Interviewer: How does a nanobody grip a largely helical surface where greasy valines and tyrosines sit among charged lysines? Our target is an ACB domain-containing protein from Sar.

Target sequence: MSSKAELLLLSDEDLQKKFDEAVKTVKEGPPDPSQTNETKLTVYGLYKQATVGDNSEKAPWAVKVVAKAKWDAWMKQKGKSKNEAMAEYIVNVVKGMDV

Starting nanobody: QVQLQESGGGLVQPGGSLRLSCAASGSLSRLIAVGWYRQPPGKQREWVATIISDGGIYYADSVKGRFAISRDNAKNTVYLQMNDLKPEDTAVYYCNAEGIYDESWGQGTQVTVSS

Here is the predicted structure of the unmutated complex.
Amino acid sequence: MSSKAELLLLSDEDLQKKFDEAVKTVKEGPPDPSQTNETKLTVYGLYKQATVGDNSEKAPWAVKVVAKAKWDAWMKQKGKSKNEAMAEYIVNVVKGMDV
Amino acid sequence: QVQLQESGGGLVQPGGSLRLSCAASGSLSRLIAVGWYRQPPGKQREWVATIISDGGIYYADSVKGRFAISRDNAKNTVYLQMNDLKPEDTAVYYCNAEGIYDESWGQGTQVTVSS
Repeated sequence: MSSKAELLLLSDEDLQKKFDEAVKTVKEGPPDPSQTNETKLTVYGLYKQATVGDNSEKAPWAVKVVAKAKWDAWMKQKGKSKNEAMAEYIVNVVKGMDV
Repeated sequence: QVQLQESGGGLVQPGGSLRLSCAASGSLSRLIAVGWYRQPPGKQREWVATIISDGGIYYADSVKGRFAISRDNAKNTVYLQMNDLKPEDTAVYYCNAEGIYDESWGQGTQVTVSS
């Protein structure tokens, strides 16, 4: 329903509330078969960008394949403000649930 | 929480093939990656192969060209096709699944390669 642009017009407090609701949905909700593998990593990366900010961690050694995939997903979000990352997280979570 | 069950292990001669299966139950849609690890006799568990939710596939150098990992989303199952097996491949093979906030391991399946 809400676009990224509309979400970014919310107060910081209202955006945070919607973000917290979306996070709860991901953690507690039923599996969403419409979610692609790419979307799951994107959701992870946006979560880290929204809660921590830019990825400043050292890249994991290549043999740590899972850690590297998570690191890459977070790095792809570098430069987004925490509010932008929150808004995008909400859009990705709601889009996966709209079916 | 995801529960994993491996199958397909057994005794095979050098040069033979086996296909391992890792059937997942529970919330597979929350997985980021599924991988295979192995523990040879008397050694520490070592990484073998991983398939990532974006489609990326990675292998340990010791198995490249011989093993192939794949996923069947309809069956909620990940496979490890093991070809040209060598005695050094003898180990208990474990499936590992990692989601955003959690990790699950299977119980393991024995692969024995003996001449």

Designer: It has to cover nonpolar patches while giving polar groups partners or water. Every structure and binding verdict here is computed, not measured. Numbering runs sequentially along each chain, without an antibody scheme. Substitutions are always in the binder, and the residues they touch are the target's.

Interviewer: The starting nanobody has no reliable pose from which to read contacts. Does A33G/Y101F, in CDR1 and CDR3, reduce its affinity?

Designer: No, it raises predicted affinity, and this mutant becomes the working design. F101 rests against the target's V26, K27 and Y47, while G33 grazes V66. Losing a hydroxyl may suit that nonpolar patch, but the substitutions arrive together, so neither gets sole credit.

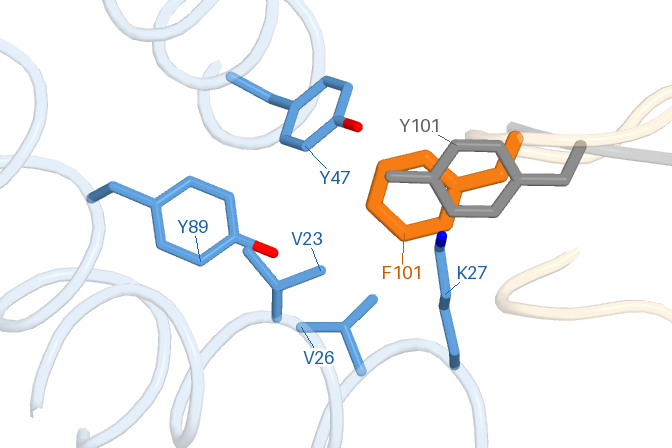
Y101F near target V26, K27 and Y47, with the old side chain gray, the new one orange and target residues blue. Throughout, dashed lines are the polar contacts of just the one model drawn; some don't hold up in repeat predictions, and the text doesn't count them.

Interviewer: Binder E98, in CDR3, touches V66 and forms a salt bridge with K70, while F101 covers its patch. Could E98V/F101W give a tighter hold?

Designer: No, a far looser predicted hold, with no dependable pose. Lost charge pairing, a bulkier ring or both could be responsible.

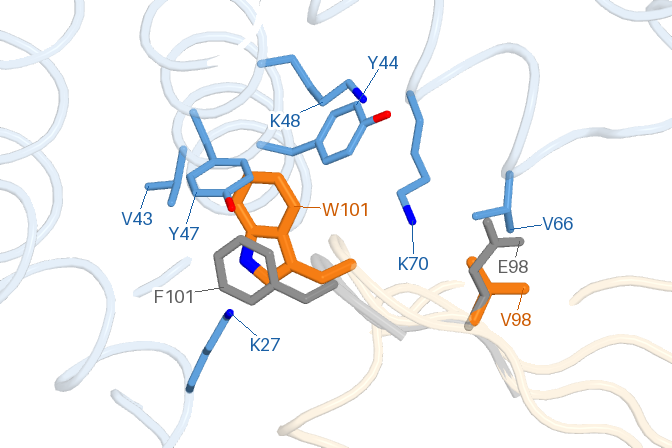
E98V/F101W laid onto the earlier design's pose, near target Y47, V66 and K70.

Interviewer: In CDR1, I32 lies against K40, L41 and V66. In which direction does I32L push binding?

Designer: Upward, in the prediction, so we keep it. L32 retains those neighbors, reaches K70 and makes a backbone hydrogen bond to N37. Binder S29 gains a bond to K40 and F101 reaches V23, though I100 loses its bond to K70. Leucine branches farther from the backbone, which may let the loop settle better.

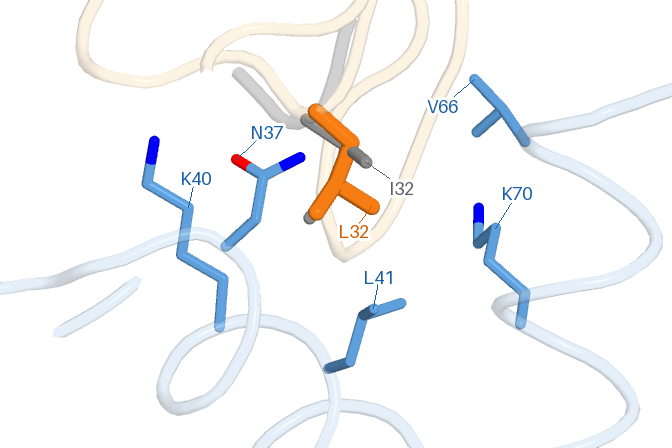
I32L among target N37, K40, L41, V66 and K70.

Interviewer: E98 still pairs with K70, and CDR3's I100 sits against K40, V43 and Y44. How would E98F/I100W change engagement?

Designer: It greatly weakens modelled engagement, leaving no trustworthy pose. The large rings may crowd the site, and the acid is gone, but their effects cannot be separated.

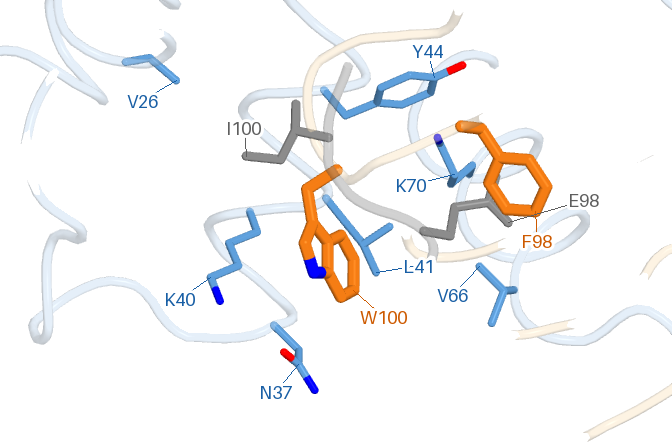
E98F/I100W near target K40, Y44, V66 and K70.

Interviewer: F101 now touches V23, V26, K27 and Y47. What would you expect from F101V?

Designer: Expect roughly unchanged binding; the working design stays. Valine keeps all but V23. Binder G99 loses a backbone bond to K70, while D54 gains a hydrogen bond to N37 and I100 reaches V26, perhaps compensating.

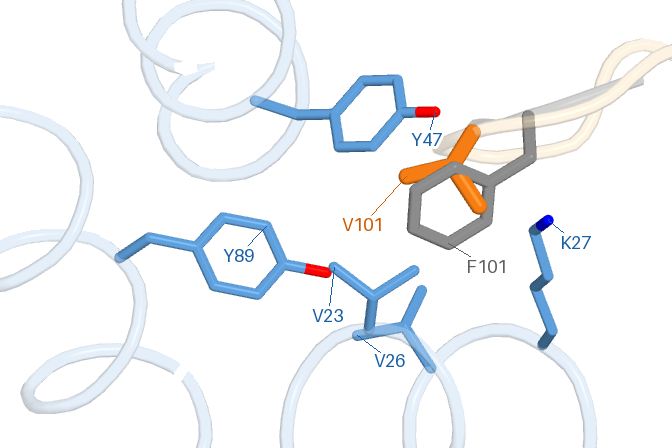
F101V near target V23, V26, K27 and Y47.

Interviewer: L32 nestles among K40, L41, V66 and K70, its backbone bonded to N37. What's the binding outcome of L32A?

Designer: A large predicted reduction, and the pose becomes uncertain. A methyl group probably cannot fill the space between L41, V66 and the lysines' hydrocarbon stems.

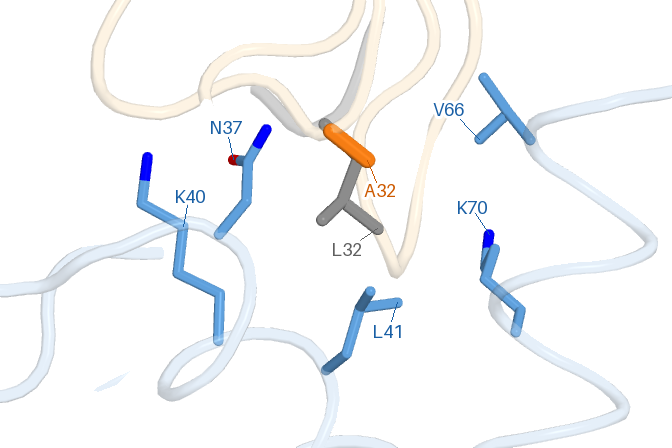
L32A near target K40, L41, V66 and K70.

Interviewer: Its neighbor L31 bonds to K40 through the backbone. Does L31W reduce affinity?

Designer: Yes, it reduces predicted affinity. W31 only brushes K40, without the hydrogen bond. The bulky ring may disturb the loop's shape while offering little contact in return.

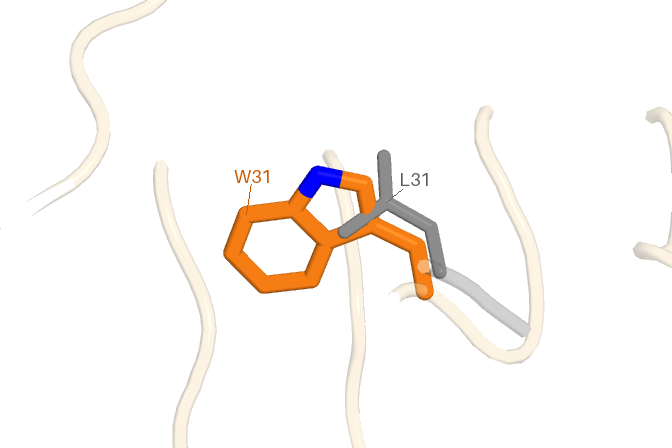
L31W, with no target residue close enough to draw.

Interviewer: Back to F101, against V23, V26, K27 and Y47. Could F101Y give a tighter hold?

Designer: No, the modelled hold is looser, so phenylalanine stays. Tyrosine touches and hydrogen-bonds to Y89, but loses V23, and binder I100 loses V43. The new bond apparently fails to repay the disturbed packing.

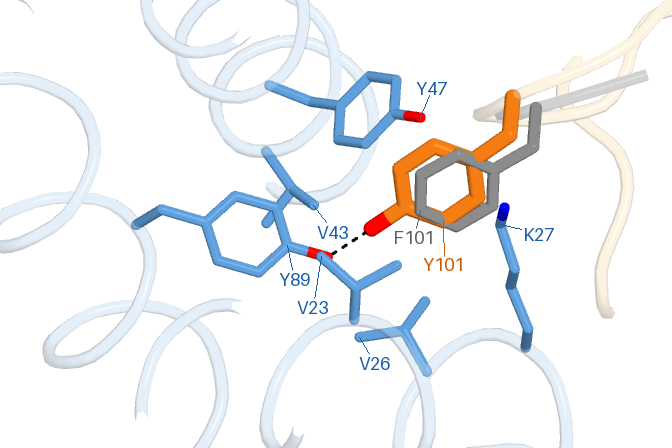
F101Y near target V23, V26, Y47 and Y89.

Interviewer: CDR3's G99 makes a backbone bond to K70, and F101 has those same neighbors. In which direction does G99L/F101Y push binding?

Designer: Sharply downward in the prediction, with no convincing pose. That is worse than tyrosine alone, suggesting that leucine adds harm, perhaps because the loop needs glycine's compactness or flexibility.

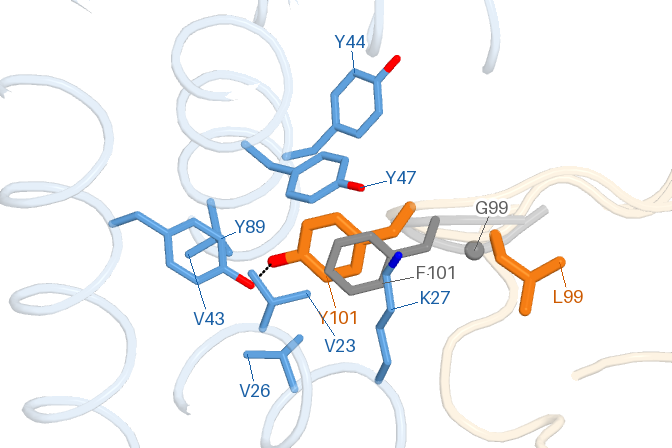
G99L/F101Y near target V26, Y44, Y47 and Y89.

Interviewer: With E98 on V66 and K70, and F101 on its nonpolar patch, how would E98D/F101W change engagement?

Designer: It weakens computed engagement severely, and no placement is reliable. Aspartate keeps the charge with less reach, but with tryptophan alongside, we cannot blame the shorter acid.

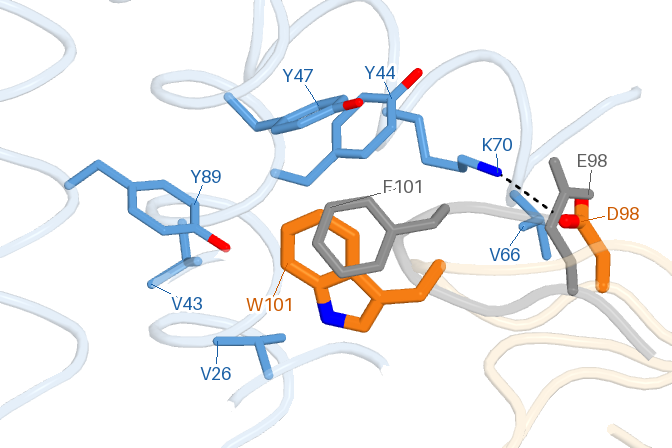
E98D/F101W near target Y47, V66 and K70.

Interviewer: What would you expect from G99P, given glycine's backbone bond to K70?

Designer: Expect much weaker binding; the model finds no credible pose. Proline restricts the backbone and lacks an amide hydrogen. Together with the leucine mutant, this suggests the position has little tolerance for anything beyond glycine.

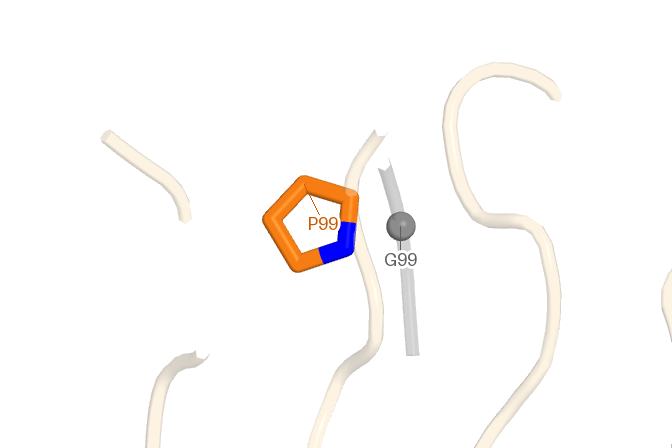
G99P, with no target residue close enough to draw.

Interviewer: What's the binding outcome of F101W alone, replacing the ring against V23, V26, K27 and Y47?

Designer: A large predicted reduction, with no settled pose. The double ring is probably too big here. It could by itself account for both earlier mutants containing it, so they say little about binder E98.

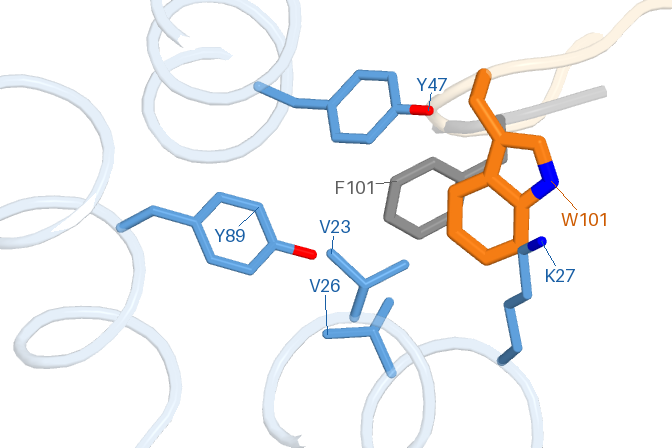
F101W near target V23, V26, K27 and Y47.

Interviewer: I100 contacts K40, V43 and Y44. Does I100L reduce affinity?

Designer: Yes, predicted affinity drops. Leucine keeps K40 and Y44 but misses V43, and binder F101 loses V23. Isoleucine's branching seems to fit better here, the reverse of binder position 32.

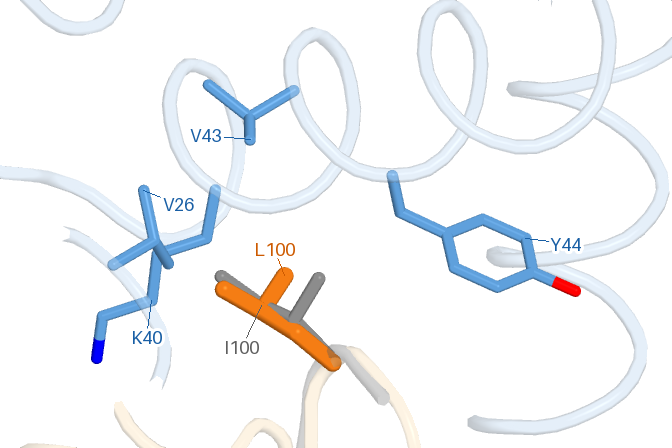
I100L near target K40, V43 and Y44.

Interviewer: CDR1's S29 has a backbone bond to K40, and CDR2's I52 skims N37, V65 and V66. Could S29N/I52F give a tighter hold?

Designer: No, the predicted hold stays similar, and neither is kept. N29 preserves the bond, F52 presses more fully on those same neighbors, and binder D54 meets N37. Extra contact need not bring a gain.

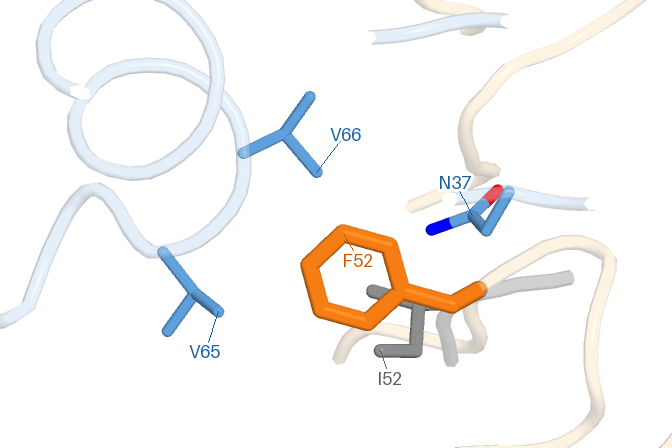
I52F near target N37, V65 and V66.

Interviewer: In which direction does I52D push binding, given isoleucine's light touch on N37, V65 and V66?

Designer: Upward, as modelled, making this the working design. D52 itself only grazes N37, but binder D54 now lies against N37 and hydrogen-bonds to its backbone. The benefit may be indirect, with a small polar residue letting CDR2 settle.

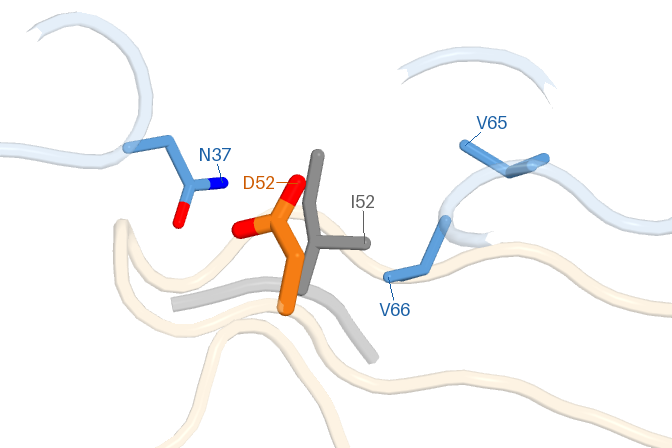
I52D near target N37, V65 and V66.

Interviewer: On this background, F101 still touches V23, V26, K27 and Y47. How would F101V change engagement?

Designer: This time it weakens predicted engagement. Valine trades V23 for Y89, and as before, binder I100 reaches V26 while G99 loses its K70 bond. Binder D54 already bonds to N37, so that earlier compensation may no longer be available.

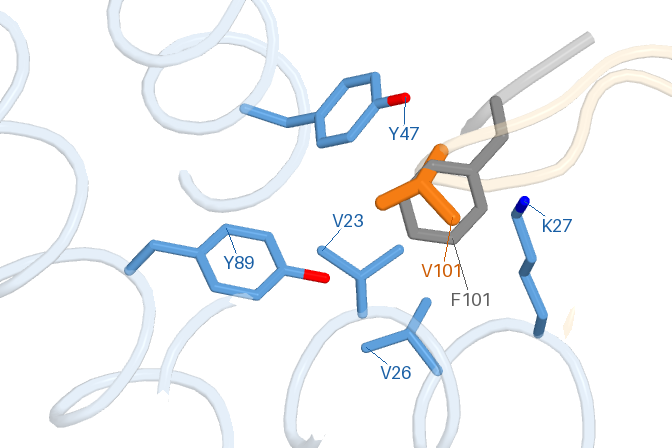
F101V near target V26, K27, Y47 and Y89.

Interviewer: What would you expect from L31I, where leucine's backbone bonds to K40?

Designer: Expect weaker binding, so leucine stays. The bond survives, binder S29 replaces R30 against target P31, and E98 gains contact with K70. These shifts don't clearly explain the loss.

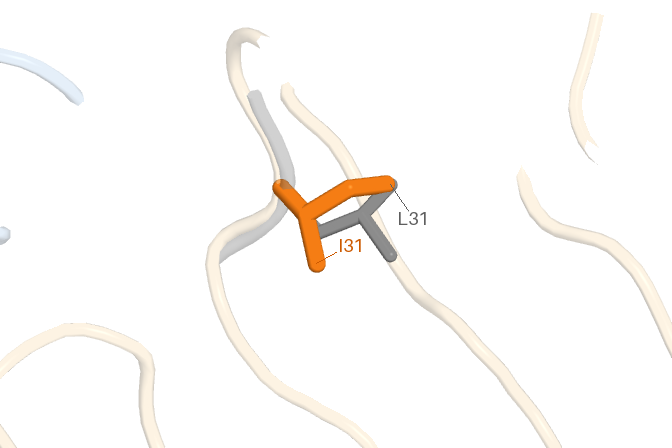
L31I, with no target residue close enough to draw.

Interviewer: What's the binding outcome of F101L, given the ring's contacts with V23, V26, K27 and Y47?

Designer: No meaningful predicted shift, so F101 remains. Leucine keeps all but V23, and binder I100 reaches V26. A medium-sized nonpolar side chain seems sufficient, aromatic or not.

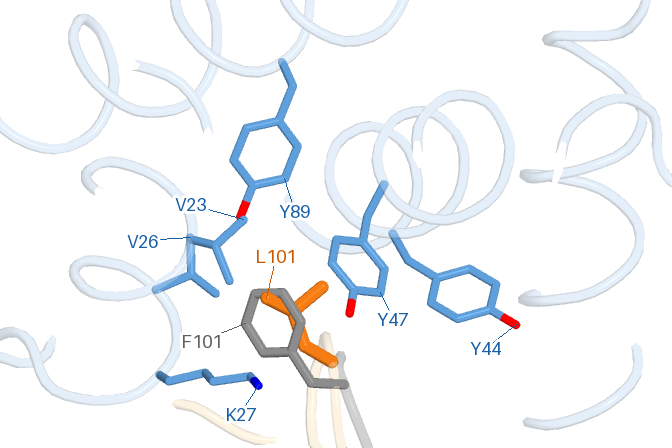
F101L near target V23, V26, K27 and Y47.

Interviewer: Which design comes out best overall?

Designer: The one carrying I32L/A33G/I52D/Y101F. Its predicted binding is far better than the start's, though confidence in the interface is only moderate.

Final nanobody: QVQLQESGGGLVQPGGSLRLSCAASGSLSRLLGVGWYRQPPGKQREWVATIDSDGGIYYADSVKGRFAISRDNAKNTVYLQMNDLKPEDTAVYYCNAEGIFDESWGQGTQVTVSS

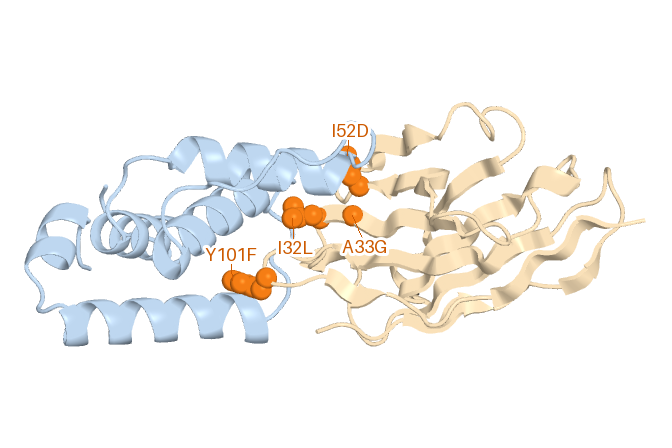
The whole final complex, with the target pale blue, the binder pale orange and side chains that differ from the start as orange spheres.

Interviewer: So what does this target want from a binder?

Designer: The predictions favor closely fitted nonpolar side chains: leucine at binder 32 against target K40, L41, V66 and K70, isoleucine at 100 against K40 and Y44, and phenylalanine or leucine at 101 on the V26, K27 and Y47 patch.

Around these, they favor keeping the polar contacts: CDR1 backbone bonds to target K40, binder R30's bonds to the target backbone, and binder S53 and D54 at target N37, with aspartate at 52. Target K70 pairs with binder G99's backbone and E98's acid, though E98 is never changed alone.

In the binder, they disfavor tryptophan or tyrosine at 101, alanine at 32, leucine at 100, tryptophan or isoleucine at 31, and proline or probably any bulk at 99.